# Side-chain replacements in a minibinder for a PpiC domain-containing protein

The target is a PpiC domain-containing protein from Nitrospinota.

Target sequence: MAGATHQIQIRHILVEKKEVADLLIETITSIPTETGRVQMLMKLAAKYSICPESKEDGGNLGWLEVGWNKNDPRQPRGGFKSLDNTELNDFILDGVEKMTLMKGKVFGPFESYEGFHVGIICQEVKLDRIL

Starting binder sequence: SIREFEQAVRELYRRLSKKFKSPAYRRIAERLFRKALASIKSNPPTYSQYKKLIFEFRITLIEEFIKAD

This is the structural model for those sequences.
């Protein structure tokens, strides 16, 4: 399947305490719409996240590539599509592969060296090869 | 109704209390749930008010848990 593109945009809230992450997940999950869950996560990130890089942008960690082949020199262009936190990056990619993570569904708490992550896949682009 | 709102608060407490292993967090949560239940019994909210009250209760828990050690 050469030429396929699969990218996801991740937002998260980083906190020091698992119990806080659990409460954040409960709060976000209580909202019945995907748009509402993303907006709530963005608001809670701005208020409670300890992640300095994403706190001011609604928890935005940017885009990452699902199924990126590092041996293909035509990928990526203009920058690498992975997260600096490799523990979080690997958790997310594994979850997408196994279909336990999906767009609009809050995930976590996931513990990394930074603390506890509560996240969401807020955008997804999936383009098949065009002949 | 008041009964549906009270049930929603009790269900939230039940779900959350299973996750809290620390006695400090359990004690904080129990105290706040008791206060919330007493408040809705003495001053029952209208249907339009209950969603805001549940959300404010969740926020109060988050902030108290952030402070707790």
């Amino acid at each position: 399947m050469a030429g396929a593109t699969h990218q996801i945009q991740i937002r998260h809230i980083l906190v020091e305490k698992k119990e806080v992450a659990d409460l954040l997940i409960e709060t976000i999950t209580s909202i019945p719409t995907e748009t509402g869950r993303v907006q709530m996560l963005m608001k809670l990130a701005a208020k409670y996240s300890i992640c300095p890089e994403s706190k001011e942008d609604g928890g935005n960690l940017g885009w990452l590539e699902v199924g990126w082949n590092k041996n293909d020199p035509r990928q990526p262009r203009g920058g690498f599509k992975s997260l600096d936190n490799t523990e979080l990056n690997d958790f997310i990619l594994d979850g997408v592969e196994k279909m336990t993570l999906m767009k609009g569904k809050v995930f976590g708490p996931f513990e990394s060296y930074e603390g506890f992550h509560v996240g969401i896949i807020c955008q997804e682009v999936k383009l098949d090869r065009i002949l | 109704s008041i009964r549906e709102f009270e049930q929603a608060v009790r269900e939230l407490y039940r779900r959350l209390s299973k996750k809290f292993k620390s006695p400090a967090y359990r004690r904080i949560a129990e105290r706040l749930f008791r206060k919330a239940l007493a408040s809705i019994k003495s001053n029952p909210p209208t249907y339009s008010q209950y969603k805001k009250l549940i959300f404010e209760f969740r926020i109060t828990l988050i902030e108290e848990f952030i402070k707790a050690d």

All structures and outcomes here are predictions from a structural model, plausible but untested by experiment.

## The loop after helix 1

Trial 1 makes the replacements F20->H and S39->I in the starting binder, which is the working design until a variant improves on it. The binder bearing both is predicted to underperform the working design. Binder F20, in the loop after helix 1, rests against target E19 and L23, whereas the histidine finds no lasting partner. Position 39, in helix 2, makes no stable contact as either residue.

Elsewhere, binder L12 leaves target E26, binder K19 leaves target D22, and binder I66 loses its backbone hydrogen bond with target K17, although binder R58 settles closer against target E26. This edge of the interface seems to loosen, but the cause could be either replacement.

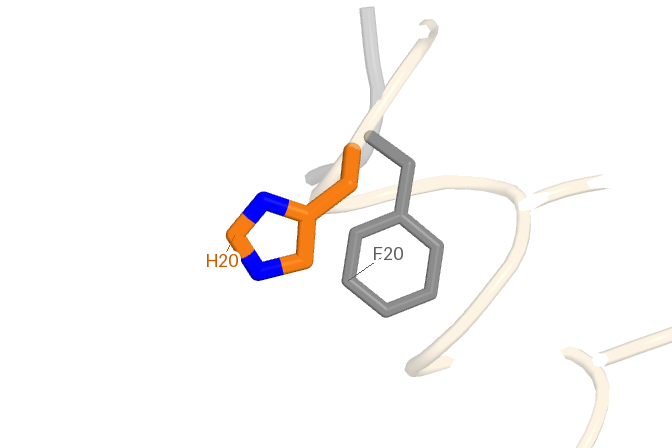
F20->H is shown with the old binder laid onto the new pose and no target residue near enough to draw; close-ups use gray for old side chains, orange for new ones and blue for target residues. Here and below, any dashes link polar atoms that lie close in one sampled model; some don't hold up in repeat predictions, and the text doesn't count them.

Trial 2 pairs F20->H with S22->E, in the same loop. In the model, this pair seems inconsequential for binding, and the working design stands. Here the histidine stays at the interface, keeping target E19 and exchanging target L23 for D22. Binder S22 has no regular partner, and the glutamate only grazes target E19. A polar ring beside acidic side chains may be a fair trade for a phenyl ring beside a leucine.

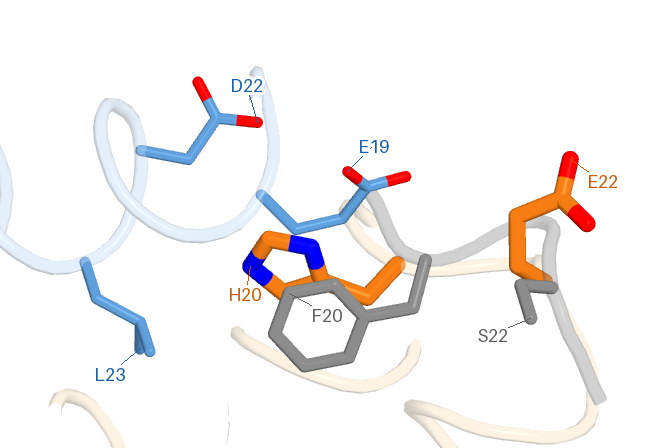
F20->H and S22->E are shown with target E19, D22 and L23.

## Helix 3 opposite target T27

Trial 3 introduces F55->I and K67->L, both in helix 3. Under these replacements, predicted affinity moves downward, and neither is kept. Binder F55 lies against target T27 and M40, and isoleucine holds neither. Position 67 just brushes target K17 before and after. Binder R58 swaps its salt bridge with target E26 for a hydrogen bond to target S30, while binder K19 pairs with target E26 and binder L12 leaves it. The likeliest reading is that a short, β-branched side chain at 55 cannot reach across, though K67->L may contribute.

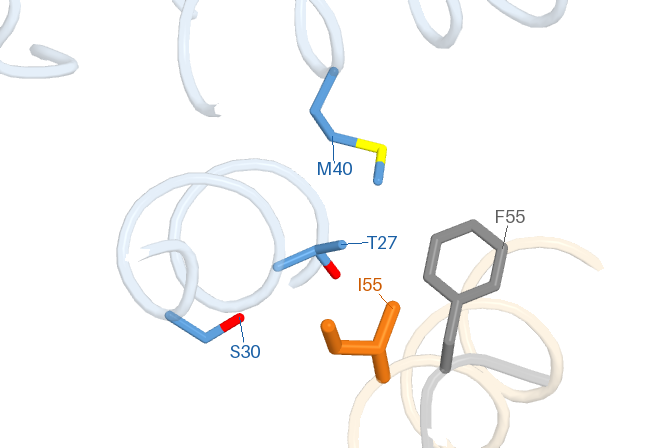
F55->I is shown with target T27, S30 and M40.

Trial 4 combines A8->E with F55->M. Compared with the working design, the pair is predicted to enhance affinity, and this variant becomes the new working design. Methionine keeps the phenylalanine's contacts with target T27 and M40. Position 8, in helix 1, has no stable partner in either form, and binder L12 draws back from target E26.

Methionine is long and flexible, so it may fit this surface better than a rigid ring while providing the reach that isoleucine lacks. No new partner at either position accounts for the gain, however, and A8->E may share the credit.

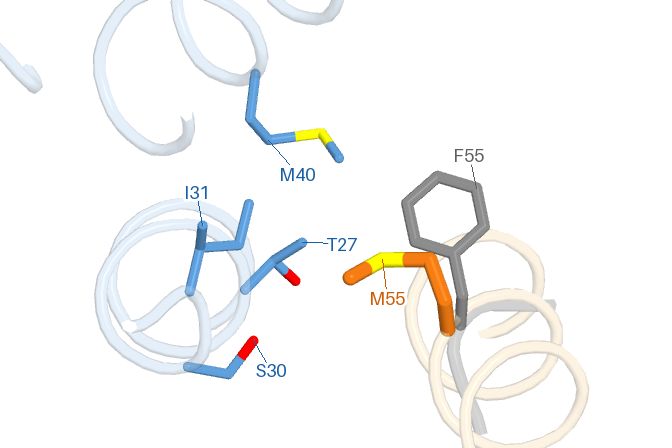
F55->M is shown with target T27, S30, I31 and M40.

Trial 5 tests Y25->W with R58->V. The binder bearing them is expected to fall short of the working design, which stays as it is. In helix 2, tryptophan leans on target E19 just as binder Y25 does. The larger change is in helix 3, where binder R58 forms a salt bridge with target E26, hydrogen-bonds to that residue's backbone and lies along target T27. Valine gives these up for a nonpolar contact with target L23, and binder I66 loses its backbone hydrogen bond with target K17. Losing arginine's length and charge plausibly outweighs the new contact, though the tryptophan's part is unresolved.

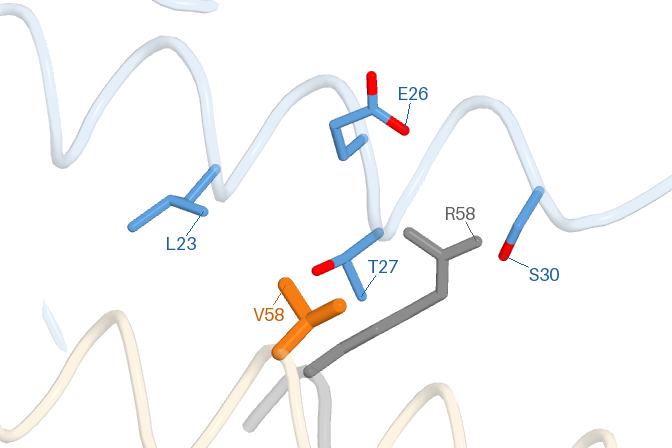
R58->V is shown with target L23, E26, T27 and S30.

## The acidic patch at target E19, D22 and E26

Trial 6 places L12->R and R15->H in helix 1. Together they appear unfavorable to binding in the model and are set aside. The salt bridge from binder R15 to target E26 becomes a hydrogen bond from histidine, which is shorter and mostly uncharged at neutral pH. The arginine at 12 only skims target E26, as the leucine does, so moving the charge one turn along the helix does not restore the bridge. Binder R58 also loses its hydrogen bond to the backbone of target E26. A weaker hold on this glutamate probably explains the decline.

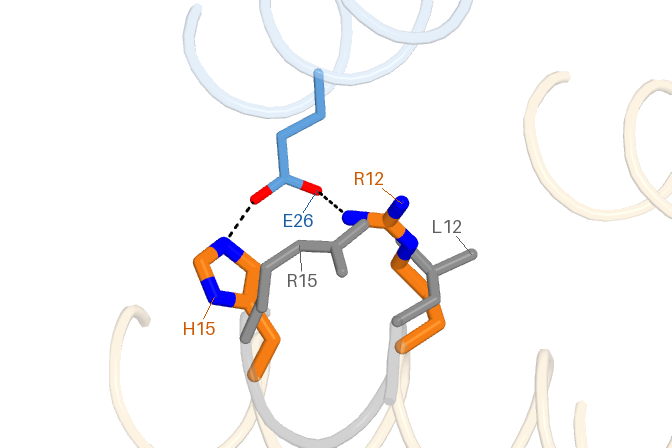
R15->H and L12->R are shown with target E26.

Trial 7 couples F20->H with L53->V. Under this pair, computed affinity barely moves, and the working design is unchanged. The histidine again sits against target E19 and D22, where phenylalanine meets E19 and L23. Position 53, in helix 3, has no consistent target partner with either side chain. Binder R58 loses its hydrogen bond to the backbone of target E26 here too, which suggests that this bond alone matters little.

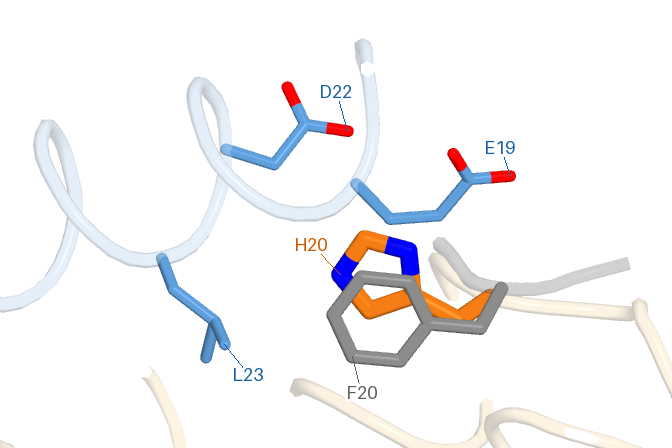
F20->H is shown with target E19, D22 and L23.

Trial 8 joins F20->H to the loop replacement T46->S. Relative to the working design, the two are predicted to preserve affinity, and they are not adopted. The histidine trades target L23 for D22, keeps target E19, and this time also hydrogen-bonds to D22. Position 46 remains without a target partner. Binder L12 regains contact with target E26, while binder R58 loses its salt bridge there. The gains and losses may cancel: an added hydrogen bond need not improve the interface as a whole.

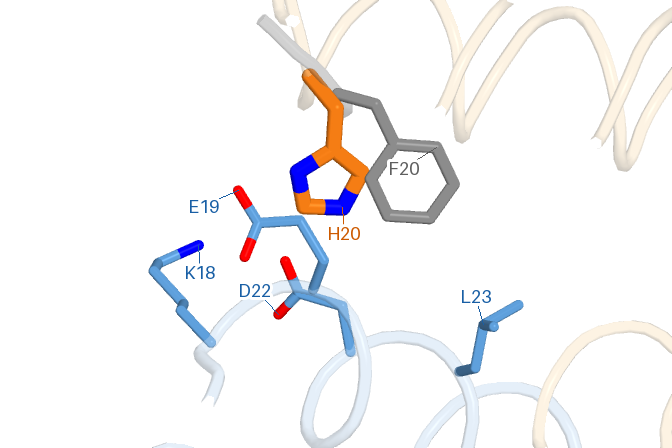
F20->H is shown with target K18, E19, D22 and L23.

Trial 9 makes the single replacement K19->Q in helix 1. The binder bearing it does worse than the working design in the prediction, so lysine stays. Binder K19 runs along target D22 and forms a salt bridge with target E26. Glutamine, shorter and neutral, loses E26 and hardly reaches D22. Binder L12 moves against target E26, evidently without making up the difference. This replacement stands alone, so the decline belongs to position 19, probably because its side chain no longer engages both acidic residues.

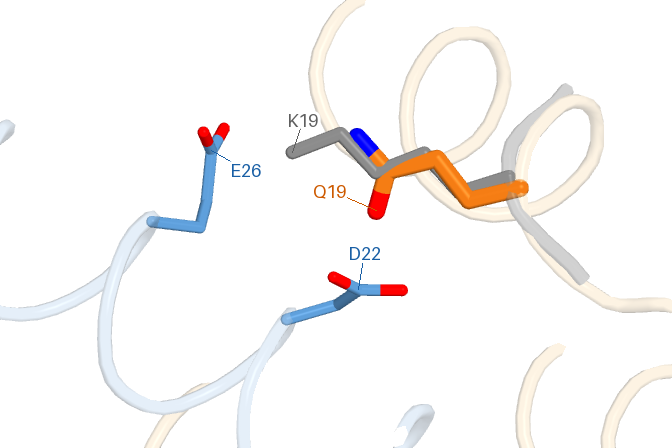
K19->Q is shown with target D22 and E26.

## Helix 3 opposite target L23 and Y48

Trial 10 brings together K19->R and E63->L. The model finds the pair strongly unfavorable to binding, and it is dropped. The variant cannot be placed reliably on the target, so its contacts are unknown. In the working design, binder K19 engages target D22 and E26, and binder E63, in helix 3, lies against target Y48 and hydrogen-bonds to it. Arginine retains lysine's charge, whereas a leucine side chain cannot form a hydrogen bond. That makes E63->L the more natural suspect, though neither is tested alone.

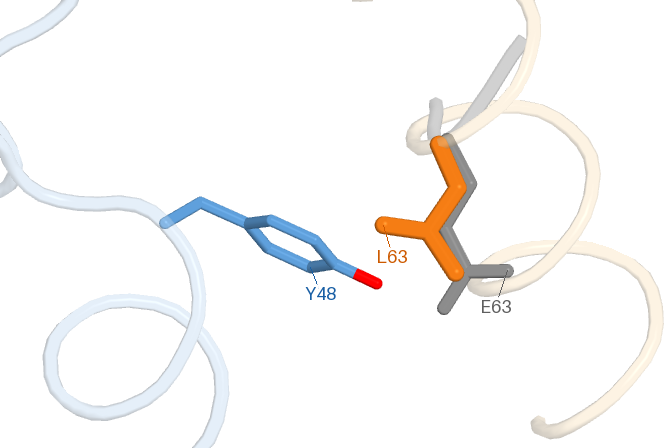
E63->L is shown with target Y48.

Trial 11 applies I62->M and F65->Y in helix 3. Under these replacements, expected affinity falls sharply, and the working design is retained. Again, no trustworthy bound arrangement emerges. Binder I62 ordinarily nestles among target L23, L24 and Y48, while binder F65 covers target E19 and L23 and makes a backbone hydrogen bond with target K17. Both replacements look conservative, but methionine changes the shape at 62 and tyrosine adds a hydroxyl that needs room and a partner. This largely hydrophobic patch may fit too closely to accept one or both.

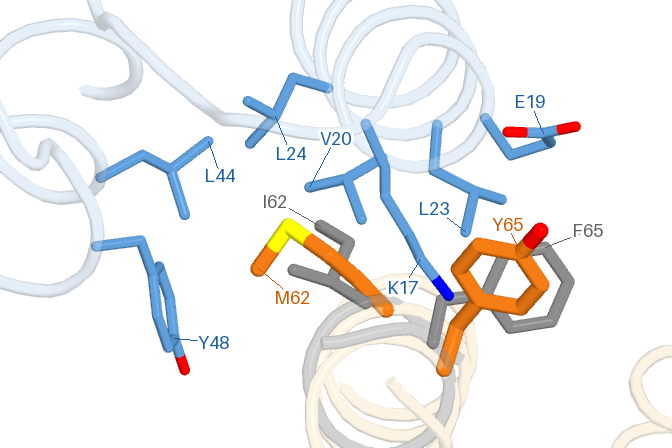
I62->M and F65->Y are shown with target K17, E19, V20, L23, L24, L44 and Y48.

Trial 12 installs F65->P and I66->W at the end of helix 3. Against the working design, they are predicted to reduce affinity greatly, and both are discarded. The model leaves the variant's placement uncertain. Binder F65 and I66 each make a backbone hydrogen bond with target K17, and I66 also fits against target V20 and Y48. Proline removes the ring that covers target E19 and L23 and tends to distort a helix, while tryptophan is much bulkier than isoleucine. Either could unseat this end of the binder.

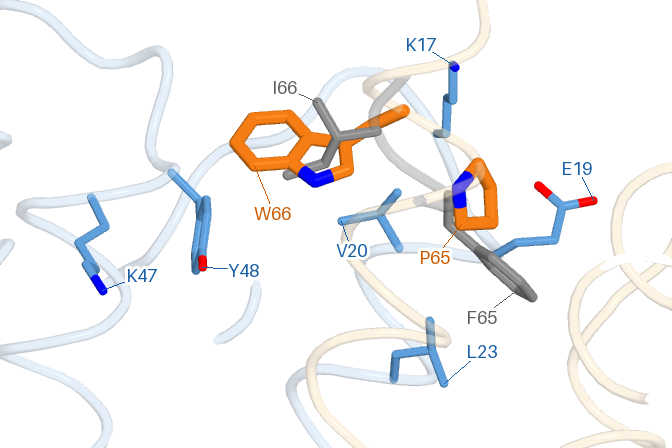
I66->W and F65->P are shown with target K17, E19, V20, L23, K47 and Y48, with the variant laid onto the earlier design's pose.

Trial 13 combines Y25->V with L61->F. The binder bearing them is modelled as far weaker than the working design and goes no further. Valine at 25 loses the tyrosine's contact with target E19, while phenylalanine at 61, in helix 3, meets target L23 as the leucine does.

The surrounding contacts shift. Binder M55, I59 and I62 gain target I31, M40 and T27, respectively. Binder L16 leaves target L23, binder R58 loses its hydrogen bond to the backbone of target E26, and binder F65 loses its backbone bond with target K17. A larger residue at 61, a smaller one at 25, or both may tilt the binder into a poorer fit despite the new contacts.

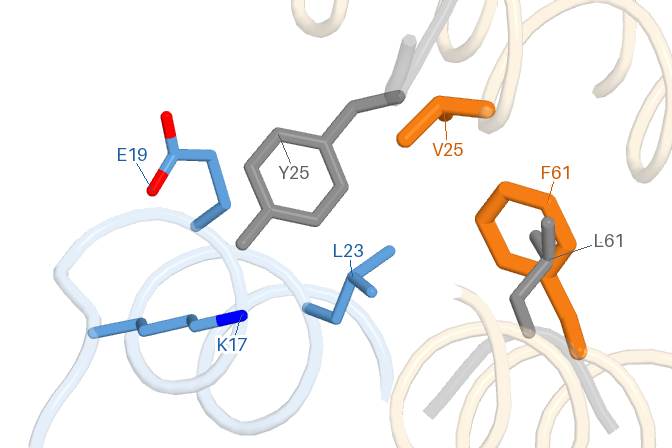
L61->F and Y25->V are shown with target K17, E19 and L23.

## Around the turn between helices 1 and 2

Trial 14 makes K19->F alone. The replacement seems favorable to binding in the model, and the variant takes over as the working design. Lysine's salt bridge with target E26 disappears, but the phenyl ring lies against both target D22 and E26. Binder L16 loses contact with target L23.

Acidic side chains have nonpolar carbon stems that a ring can cover, and an exposed salt bridge often gains little because water competes for both charges. Read alongside the glutamine variant, this suggests that spanning target D22 and E26 matters more at position 19 than carrying a positive charge.

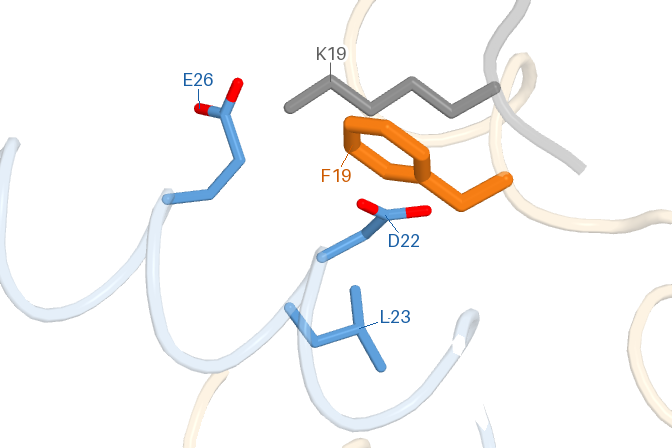
K19->F is shown with target D22, L23 and E26.

Trial 15 introduces A24->K in helix 2 and P45->M in a loop. With these in place, predicted affinity moves upward, and both are carried into the working design. Neither position holds a lasting target contact before or after, so the contacts do not explain the gain. An effect on the binder's fold or overall charge is possible, but neither replacement can be credited separately.

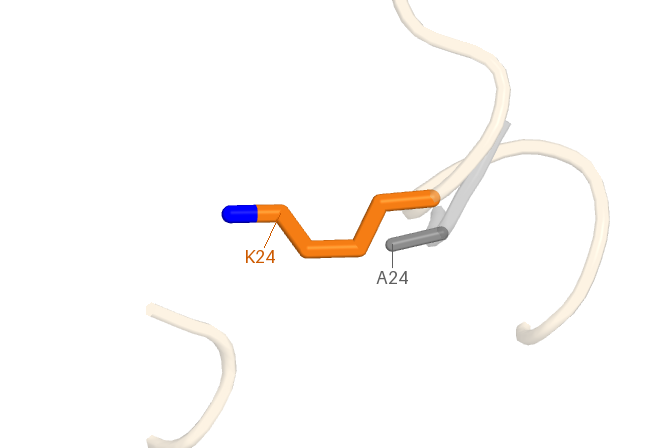
A24->K is shown, with no target residue near enough to draw.

Trial 16 pairs F20->H with K35->Q. Compared with the working design, the pair is predicted to reduce affinity severely and is not kept. Binder F20 by now only brushes target L23, and histidine makes no stable contact. Position 35, in helix 2, has no target partner either way. Binder L12 and L16 gain contact with target E26 and L23, respectively, so the contacts do little to explain so large a loss.

Across trials, variants with H20 hold level when it meets target E19 and D22, and decline when it does not. The neighboring F19 may alter its fit here, but F20->H always comes with another replacement, so its own effect remains uncertain.

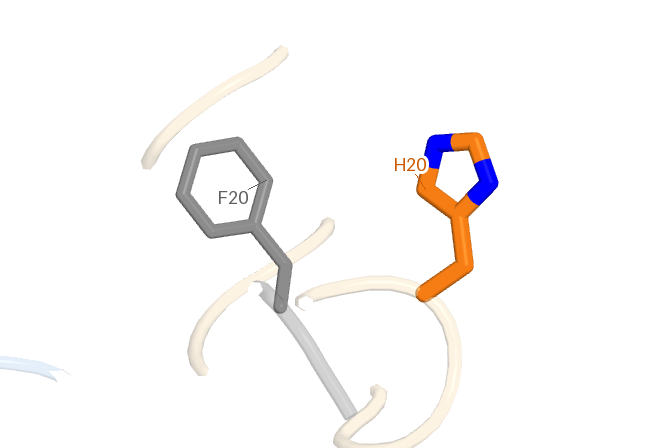
F20->H is shown with the old binder laid onto the new pose and no target residue near enough to draw.

## The whole interface

The best design overall comes from trial 15 and carries A8->E, K19->F, A24->K, P45->M and F55->M. It is predicted to bind far better than the starting binder, with a confidently modelled interface.

Final binder sequence: SIREFEQEVRELYRRLSKFFKSPKYRRIAERLFRKALASIKSNPMTYSQYKKLIMEFRITLIEEFIKAD

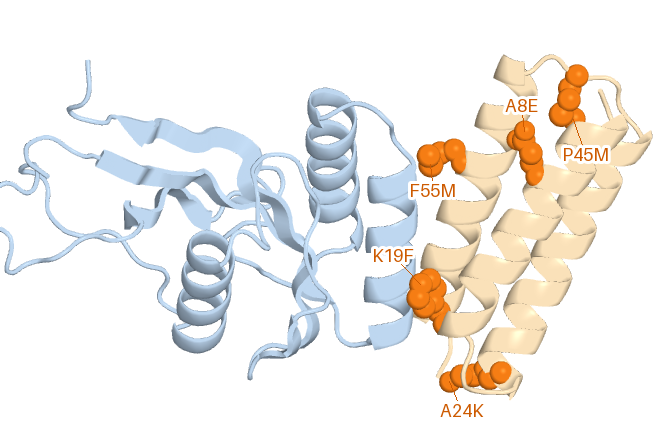
The whole final complex is shown with the target in pale blue, the binder in pale orange, and side chains that differ from the start as orange spheres.

## What this target wants from a binder

The predictions favor a closely fitting, mostly hydrophobic face on binder helix 3. Binder L61, I62, F65 and I66 together cover target E19, V20, L23, L24 and Y48. Binder E63 hydrogen-bonds to target Y48, and binder F65, I66 and A68 make backbone hydrogen bonds with target K17. Every variant altering 61, 62, 63, 65 or 66 fares far worse in the model, although always as part of a pair. Added bulk, proline and loss of the polar group at 63 are best avoided here.

Toward target T27 and M40, the model favors a nonpolar side chain with reach at binder position 55, such as methionine. It also favors keeping binder R58, which in the final design lies along target T27 without its earlier salt bridge. Short, β-branched residues at either position accompany predicted losses.

Along the acidic patch, the favored arrangement has arginine at binder position 15 paired with target E26, leucine at 16 beside that glutamate, phenylalanine at 19 across target D22 and E26, and tyrosine at 25 against target E19. Glutamine at 19 is disfavored, and no variant with histidine at 15 or 20 brings a predicted gain. On this face, the predictions favor side chains that cover the acidic residues as well as those that pair with their charge.